Interface edits in an antibody Fv designed against an archaeal NAC domain

The target was the NAC-A/B domain of the nascent polypeptide-associated complex protein from Methanosarcina mazei: GMNPAKMKQMMKQMGIDVKELKDVEEVVIKTADSNIVIENANVTIMTVQGSETYQIVGDVKEVPKSLEI

The starting Fv, with each chain numbered sequentially, was: VH: QVQLVQSGAEVKKPGASVKVSCKASGYTFTDYDMHWVRQAPGQGLEWMGYIRPDSGRAKYAQNFQDRVTMTRDTSISTAYMELSRLRSDDTAVYYCARDPEDPVFGVLDYWGQGTTVTVSS VL: DIVMSQSPSSLSASVGDRVTITCKSSQSVLNILIALNYLAWYQQKPGKSPKLLIYWASKRASGVPDRFSGSGSGTDFTLTISSLQPEDFATYYCQQKIIPVTFGQGTKLEIK

Folding the sequences together gives this model.
Amino acid sequence: GMNPAKMKQMMKQMGIDVKELKDVEEVVIKTADSNIVIENANVTIMTVQGSETYQIVGDVKEVPKSLEI
Amino acid sequence: QVQLVQSGAEVKKPGASVKVSCKASGYTFTDYDMHWVRQAPGQGLEWMGYIRPDSGRAKYAQNFQDRVTMTRDTSISTAYMELSRLRSDDTAVYYCARDPEDPVFGVLDYWGQGTTVTVSS
Amino acid sequence: DIVMSQSPSSLSASVGDRVTITCKSSQSVLNILIALNYLAWYQQKPGKSPKLLIYWASKRASGVPDRFSGSGSGTDFTLTISSLQPEDFATYYCQQKIIPVTFGQGTKLEIK
């Protein structure tokens, strides 16, 4: 079968770039009422014609903003 | 030809430390993360952590966080795993294993031959 | 951490048998963005290092015989050996690689 590096090269030739964001400690999504904190996150970034899409997998918890200072 | 050659067997007493080396050849050492996995006699595989050779940053499994240090020497393409405060249940074969560069590839494609560490009184 | 549970823990089978080993993860290992499962299978013979068999749940690594196949998605995965050979006596491990990495506990396959 095709090795992973060659597959990635073919995808890039089709205008699709995929990378894993390295050294992620946490992801914080701030909303009006709470923060969503994702620890030990694995983050994949797909770029298609300049548009970035993120997949985030990790230990998710939601922290109400009244608990953060 | 990708090859990971580990240091020889070690016999240690409880409370001591051990440092295992893993010399890489056949690829660009700094392009690929290096993982450490151990296997106690008759048991399964237990992930210990990885090091990123380009930066020297490491991430450790929670069970080992307080006792393991992973380092590397990029000038000789060698990764190291040091485990301190050894206990008898640390008796195991310790492997290094390469993580492919492809960010979408979730495997350990090449493994060292293993280093037997025996901890006994 | 993602817990990987294999079944069975051991089995005996005859040469030529079809053998099925299952692996269940406590959380999905599917990266839905790229539609790939971060699941691998390894073979380990006594006294030897593990050898990669299957990656992305279903793709055979280079040099792995066609009798080995992987299937499944999300949380439930299967390794199948379609016609067991004497050299397939080994322990088989599944593995996910969402940080941290975890392995199943292993399945020991013995040839009758």
């Amino acid at each position: 079968g095709m090795n992973p590096a060659k597959m990635k090269q073919m995808m890039k030739q089709m205008g699709i770039d995929v990378k894993e964001l390295k050294d992620v400690e946490e992801v914080v999504i701030k909303t009006a009422d709470s923060n969503i904190v994702i620890e030990n996150a694995n983050v994949t970034i797909m770029t298609v014609q300049g548009s970035e899409t993120y997949q985030i997998v990790g230990d998710v918890k939601e922290v109400p903003k009244s608990l953060e200072i | 030809q990708v090859q990971l050659v580990q240091s020889g067997a070690e016999v240690k007493k409880p409370g001591a430390s051990v440092k295992v080396s893993c010399k890489a050849s056949g690829y660009t050492f700094t392009d690929y993360d290096m993982h450490w996995v151990r296997q106690a006699p008759g048991q399964g595989l237990e992930w210990m952590g990885y090091i990123r050779p380009d930066s020297g940053r490491a991430k450790y499994a929670q069970n080992f966080q307080d006792r393991v240090t992973m380092t590397r020497d990029t000038s000789i393409s060698t990764a190291y795993m040091e485990l301190s405060r050894l206990r008898s249940d640390d008796t195991a074969v310790y492997y290094c294993a390469r993580d492919p560069e492809d960010p979408v590839f979730g495997v350990l494609d090449y493994w060292g031959q293993g280093t037997t560490v025996t901890v006994s009184s | 951490d993602i817990v990987m549970s294999q079944s069975p823990s051991s089995l005996s089978a005859s040469v030529g048998d079809r053998v099925t080993i299952t692996c269940k993860s406590s959380q999905s290992v599917l990266n839905i963005l790229i539609a790939l499962n971060y699941l691998a299978w390894y073979q380990q013979k006594p006294g030897k290092s593990p050898k990669l068999l299957i990656y992305w749940a279903s793709k055979r690594a280079s040099g792995v015989p066609d009798r080995f196949s992987g299937s499944g998605s999300g949380t439930d995965f299967t390794l199948t050996i379609s016609s067991l050979q004497p050299e397939d006596f080994a322990t088989y491990y599944c593995q996910q690689k969402i940080i941290p990495v975890t392995f199943g506990q292993g399945t020991k396959l013995e040839i009758k």

All structures were computed, and every effect on binding reflects how a predicted interface was assessed, with nothing measured.

Round 1 introduced VL Ile34→Leu/Pro100→Leu, in CDR-L1 and CDR-L3. The starting design could not be placed reliably on the target, so the old residues' contacts were unknown. Compared with it, the variant was predicted to bind better, and it became the parent. VL Leu34 lay against target Val18, a plausible hydrophobic pairing, and VL Leu100 against target Asn40. Either edit may have helped settle the pose.

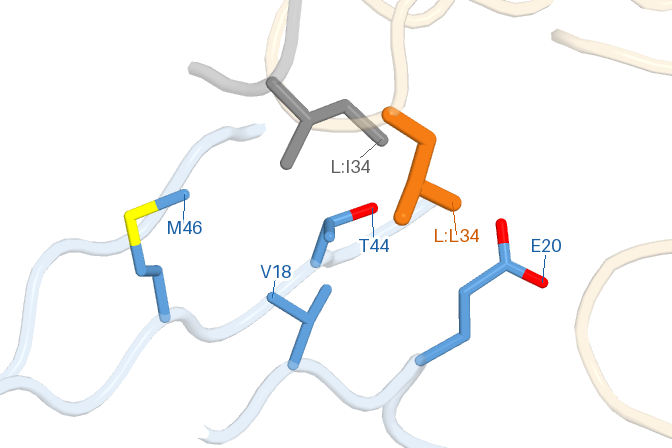
VL Ile34→Leu is shown with the old side chain gray, the new one orange, and target Val18, Glu20, Thr44 and Met46 blue. Here and below, any dashes link polar atoms that lie close in one sampled model; the text counts only contacts that most of the models share.

Round 2 made VL Ile99→Thr in CDR-L3, where isoleucine had rested on target Val57 and Gly58. Modelled in the complex, the variant seemed a slightly stronger binder and was carried forward. The threonine hydrogen-bonded to the backbone of target Asn40, suggesting that a smaller, polar residue suited this loop better than a bulky hydrocarbon.

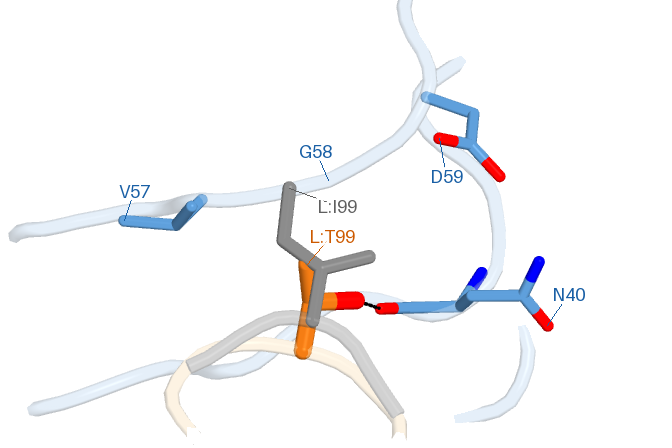
VL Ile99→Thr is shown beside target Asn40, Val57, Gly58 and Asp59.

Round 3 tried VL Thr99→Gly/Leu100→Ser, replacing neighbours that both contacted target Asn40. Predicted binding was preserved, and the parent stayed. VL Gly99 hydrogen-bonded through its backbone to target Asn42, while VL Ser100 only grazed the surface. A new salt bridge from VH Asp33 to target Lys22 may have helped offset the lost packing.

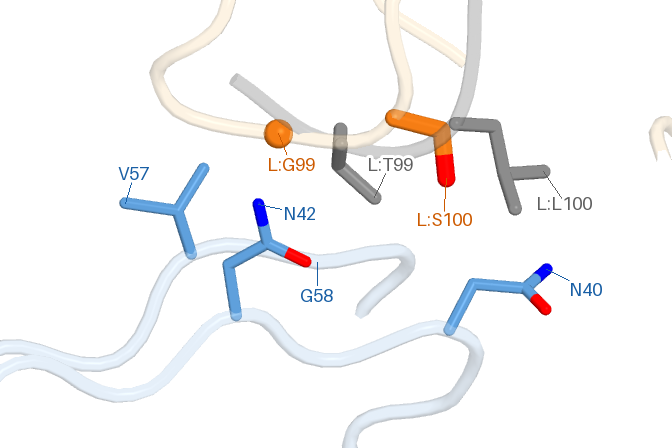
VL Thr99→Gly/Leu100→Ser is shown with target Asn40, Asn42, Val57 and Gly58.

Round 4 combined VL Tyr38→Lys/Leu100→Ser. The CDR-L1 tyrosine had packed against and hydrogen-bonded to target Glu20, and the leucine had touched target Asn40. The computed outlook for binding was negative, and the edits were dropped. Neither new residue kept a stable contact, although lysine could in principle pair with glutamate. Since the serine had been tolerated in round 3, losing the tyrosine was the likelier cause.

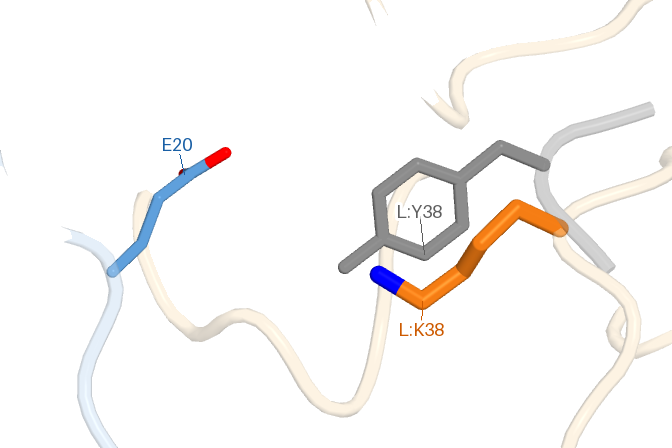
VL Tyr38→Lys is shown beside target Glu20.

Round 5 tested VH Val104→Asn/VL Asn31→Gln. The CDR-H3 valine had rested on target Pro4, and the CDR-L1 asparagine had hydrogen-bonded to target Glu20 and Thr44. Predicted affinity decreased, so the parent was kept. In a shifted pose, VH Asn104 bonded to target Glu20, and VL Gln31 to target Thr44 and Gln55. These hydrogen bonds perhaps failed to repay the loss of nonpolar packing.

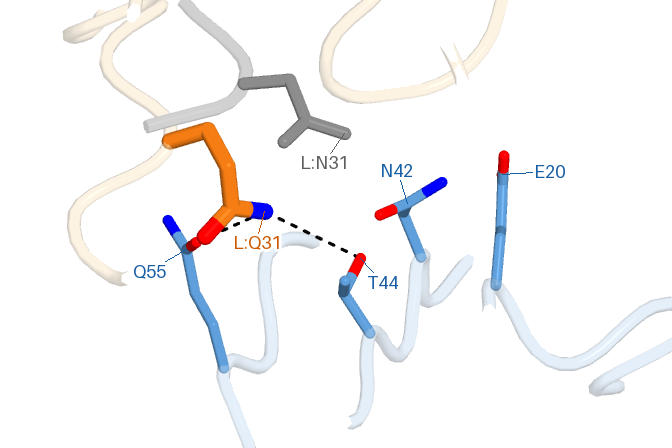
VL Asn31→Gln is shown among target Glu20, Asn42, Thr44 and Gln55.

Round 6 made VH Val107→Ile/VL Thr99→Ser. The CDR-H3 valine had no lasting contact, whereas the threonine bonded to the backbone of target Asn40. Against the parent, modelled binding was judged equivalent, and neither edit was adopted. VH Ile107 likewise found no steady partner, and VL Ser99 kept the hydrogen bond, for which a hydroxyl apparently sufficed.

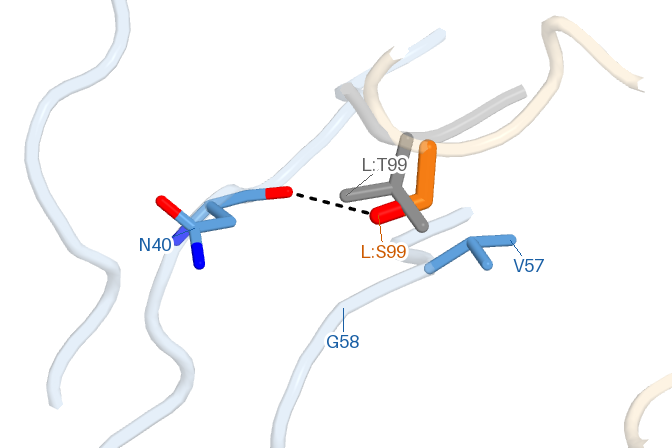
VL Thr99→Ser is shown with target Asn40, Val57 and Gly58.

Round 7 introduced VH Pro103→Glu/VL Leu34→Ile. The CDR-H3 proline had brushed target Glu20, and the leucine had lain against target Lys8 and Val18. In the modelled complex the variant seemed no different as a binder, and the parent stood. The pose shifted, with VH Glu103 skimming target Pro4 and VL Ile34 meeting target Val18 and Met46, which probably preserved comparable hydrophobic contact.

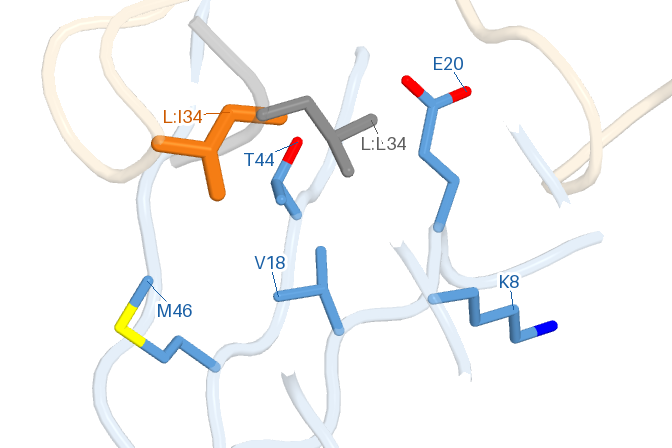
VL Leu34→Ile is shown with target Lys8, Val18, Glu20, Thr44 and Met46.

Round 8 tried VH Arg52→Lys/VL Ile32→Asn. The CDR-H2 arginine had formed a salt bridge with target Asp23 while close to the like-charged Lys22, and the CDR-L1 isoleucine had packed against target Gln55. Binding was predicted to be impaired, and both edits were discarded. The lysine kept both the bridge and the charge conflict, while the asparagine traded packing for a hydrogen bond. That trade, or VH Arg57 losing its bridge to target Asp23, may have been responsible.

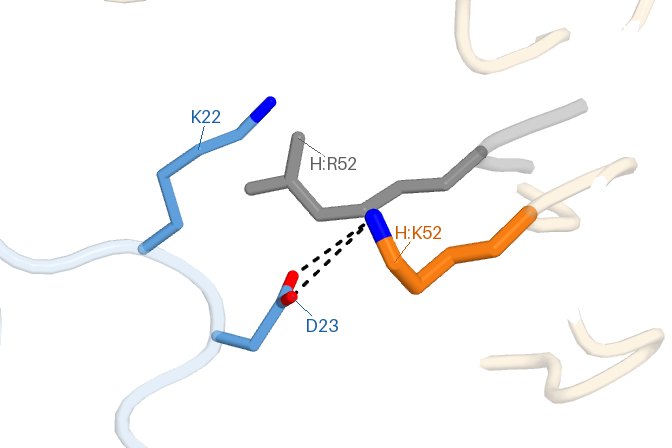
VH Arg52→Lys is shown beside target Lys22 and Asp23.

Round 9 combined VL Ile32→Asp/Leu34→Ile, the first residue having packed against target Gln55 and the second against target Lys8 and Val18. The predicted effect on binding was neutral, leaving the parent unchanged. Although the pose moved, VL Asp32 retained a backbone hydrogen bond to target Gln55, and VL Ile34 still covered target Val18. Side-chain packing at VL position 32 therefore seemed dispensable.

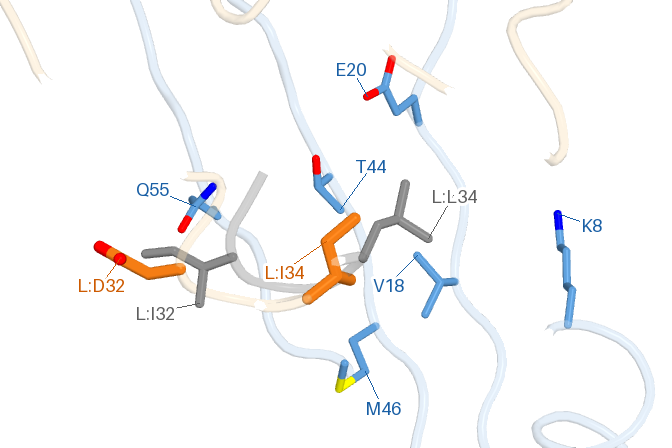
VL Ile32→Asp/Leu34→Ile is shown with target residues including Lys8, Val18 and Gln55.

Round 10 tested VH Arg52→Asn/VL Leu33→Ile. The arginine had sat by target Lys22 and Asp23, and the CDR-L1 leucine on target Thr44, Ile45, Met46 and Gln55. Computed affinity increased slightly, making this the parent. VH Asn52 and Ser55 hydrogen-bonded to target Asp23, while VH Asp31 and Asp33 engaged target Lys22. VL Ile33 left target Ile45 and reached Thr53 and Tyr54. Relief of charge repulsion was a plausible reason, though this round did not separate the edits.

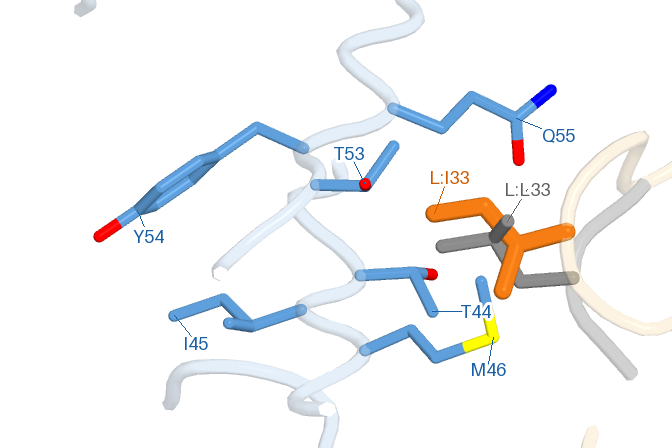
VL Leu33→Ile is shown with target Thr44, Ile45, Met46, Thr53, Tyr54 and Gln55.

Round 11 made VH Tyr32→Met/VL Tyr55→Trp. The first tyrosine, in CDR-H1, had scarcely reached target Lys22, and the second, in the framework, had rested on target Pro4. Relative to the parent, predicted binding was worse, and the variant was set aside. Neither replacement held a contact, and VH Asp31 and Asp33 released target Lys22. Either tyrosine may have helped position its neighbours.

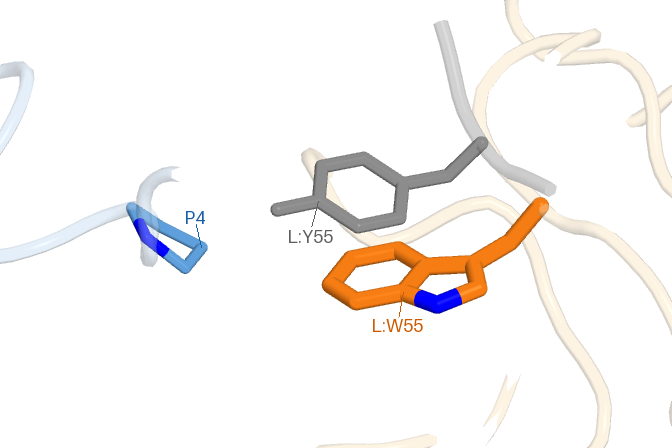
VL Tyr55→Trp is shown beside target Pro4.

Round 12 introduced VL Ile33→Leu/Leu100→Pro. The isoleucine had covered the target strands around Met46, and the leucine had touched target Asn40. Modelled with the target, the variant appeared a weaker binder and was not kept. Both replacements retained the same partners, so local contacts did not explain the result. Elsewhere, a salt bridge from VH Arg57 to target Glu25 disappeared.

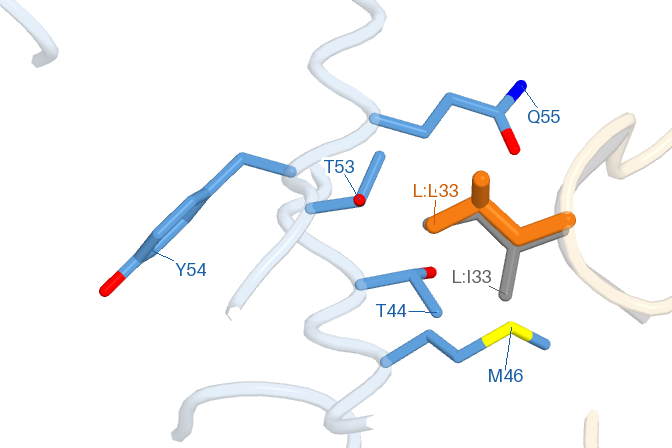
VL Ile33→Leu is shown with target Thr44, Met46, Thr53, Tyr54 and Gln55.

Round 13 tried VL Thr99→Ser alone, where threonine had bonded to the backbone of target Asn40 and touched target Val57. Binding was expected to be preserved, and threonine remained in the parent. Serine kept the hydrogen bond without the packing, implying that the threonine methyl contributed little.

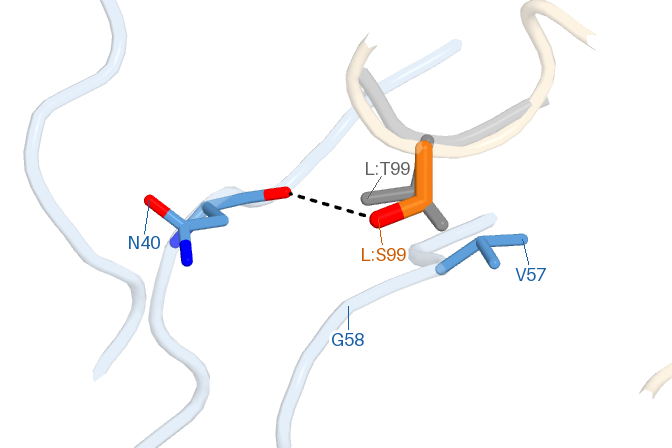
VL Thr99→Ser is shown beside target Asn40, Val57 and Gly58.

Round 14 made the single edit VH Asn52→Arg, replacing a residue that hydrogen-bonded to target Asp23. The computed binding outlook was unfavorable, so asparagine stayed. Arginine restored the salt bridge to target Asp23 but pressed against target Lys22, which lost its bonds to VH Asp31 and Asp33. A large cation here probably disrupted more than its salt bridge was worth, supporting a role for asparagine in round 10.

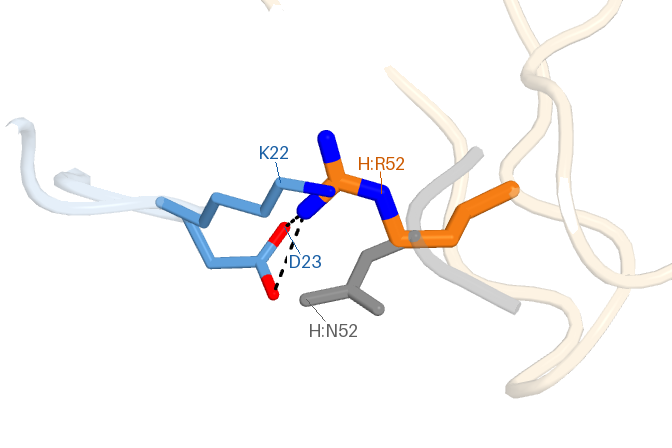
VH Asn52→Arg is shown with target Lys22 and Asp23.

Round 15 combined VL Leu34→Ile/Leu100→Gly, at leucines that had touched target Val18 and Asn40 respectively. Predicted affinity fell sharply, and the edits were rejected. VL Ile34 met target Met11 and Val18, but VL Gly100 held no contact, the pose shifted, and VH Asn52 parted from target Asp23. Because the isoleucine had been tolerated in rounds 7 and 9, suspicion fell on glycine, which removes packing and can loosen a loop.

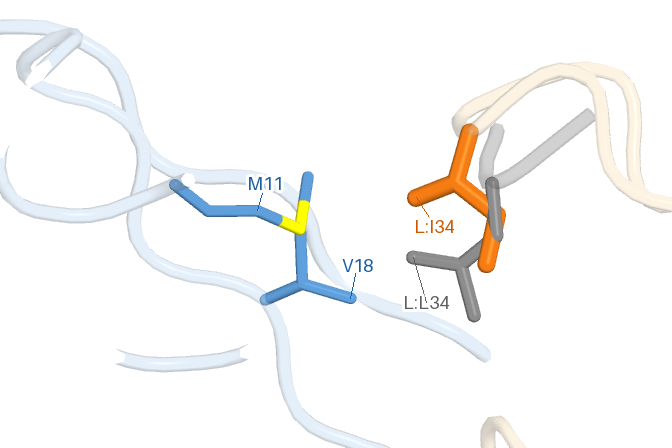
VL Leu34→Ile is shown beside target Met11 and Val18.

Round 16 tested VH Val104→Ile/VL Leu100→Gly, where valine had rested on target Pro4 and leucine on target Asn40. Computed binding was judged worse than that of the parent, which was retained. VH Ile104 kept its packing and added a backbone hydrogen bond to target Glu20, while the glycine again had no stable partner. This strengthened the case against glycine without isolating it.

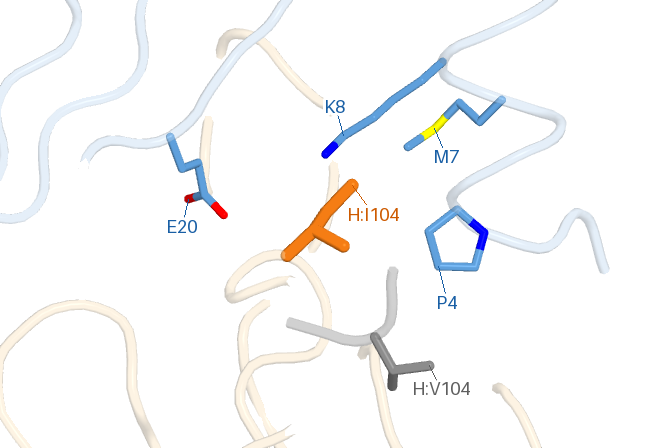
VH Val104→Ile is shown with target Pro4, Met7, Lys8 and Glu20, the old binder superimposed on the new pose.

Round 17 introduced VH Pro103→Glu/VL Ile33→Leu. In this parent the proline lay against target Pro4, Ala5 and Lys8, and the isoleucine on the target strands around Met46. The modelled variant seemed a stronger binder and became the parent. VH Glu103 only grazed target Pro4, but VL Leu33 added a backbone hydrogen bond to target Gln55, and VH Phe105 gained packing against target Val18. These gains may explain the result, although neither edit had brought improvement in its earlier pairing and neither could be credited alone.

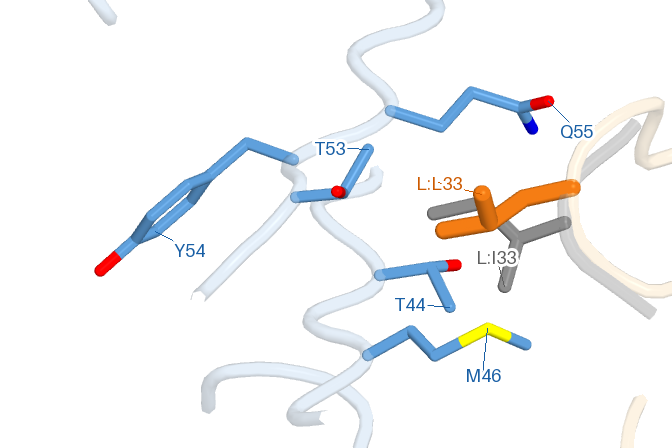
VL Ile33→Leu is shown among target Thr44, Met46, Thr53, Tyr54 and Gln55.

Round 18 tried VH Phe105→Val/VL Thr99→Ile. The CDR-H3 phenylalanine had spanned target Val18 and Glu20, and the threonine had bonded to the backbone of target Asn40. Predicted binding was severely impaired, and the parent was kept. VH Val105 reached only target Glu20, while VL Ile99 exchanged the hydrogen bond for packing against target Val57 and Gly58. CDR-H3 also lost salt bridges to target Lys8 and Lys22. As isoleucine and threonine had differed only slightly in round 2, removing the aromatic ring probably mattered more.

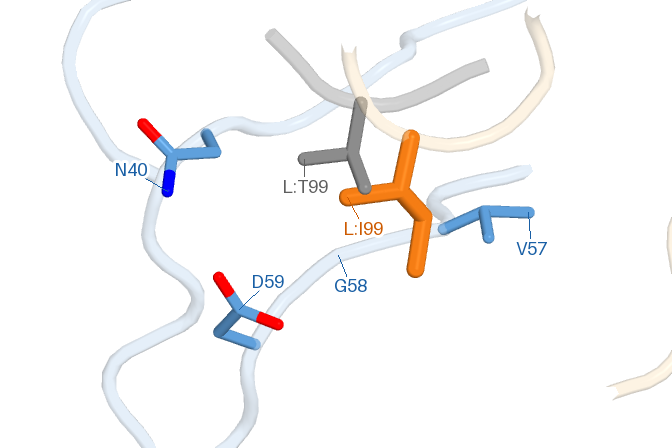
VL Thr99→Ile is shown with target Asn40, Val57, Gly58 and Asp59.

The best design overall came from round 17 and carried VH Asn52 and Glu103 with VL Leu34, Thr99 and Leu100. It was predicted to bind far better than the start, with moderate confidence in its interface. Its sequence was: VH: QVQLVQSGAEVKKPGASVKVSCKASGYTFTDYDMHWVRQAPGQGLEWMGYINPDSGRAKYAQNFQDRVTMTRDTSISTAYMELSRLRSDDTAVYYCARDPEDEVFGVLDYWGQGTTVTVSS VL: DIVMSQSPSSLSASVGDRVTITCKSSQSVLNILLALNYLAWYQQKPGKSPKLLIYWASKRASGVPDRFSGSGSGTDFTLTISSLQPEDFATYYCQQKITLVTFGQGTKLEIK

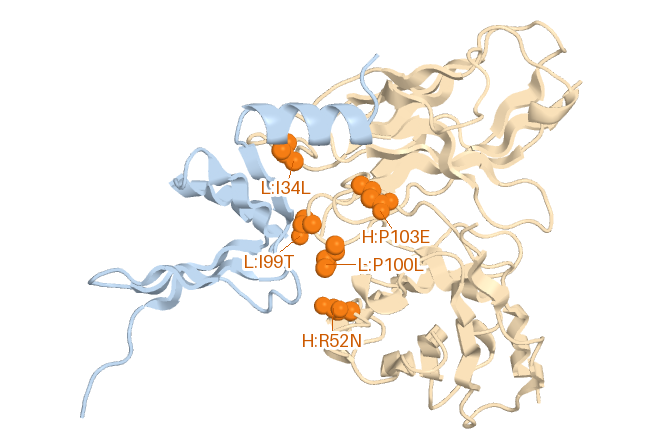
The final complex is shown with the target pale blue, the binder pale orange, and side chains differing from the start as orange spheres.

On the target's strands, the predictions favored hydrophobic cover, with VH Phe105 and VL Leu34 over target Val18 and leucine or isoleucine at VL position 33 over target Met46. Hydrogen bonds bordered this patch, from VL Tyr38 to target Glu20 and from VL Asn31 to target Thr44 and Gln55. On the target helix, Pro4 and Met7 met nonpolar and aromatic residues, including VH Val104 and VL Tyr55 and Trp56.

At the target's loops, the predictions favored neutral VH Asn52 beside target Asp23, with acidic VH Asp33 and Glu101 around target Lys22. Near target Asn40 they favored a small residue at VL position 99, threonine and serine serving alike, followed by leucine. They argued most directly against a positive charge at VH position 52 and, more mildly, isoleucine at VL position 99. With the caution that paired edits require, they also argued against glycine or proline at VL position 100 and against giving up the aromatic rings of VH Phe105 and VL Tyr38.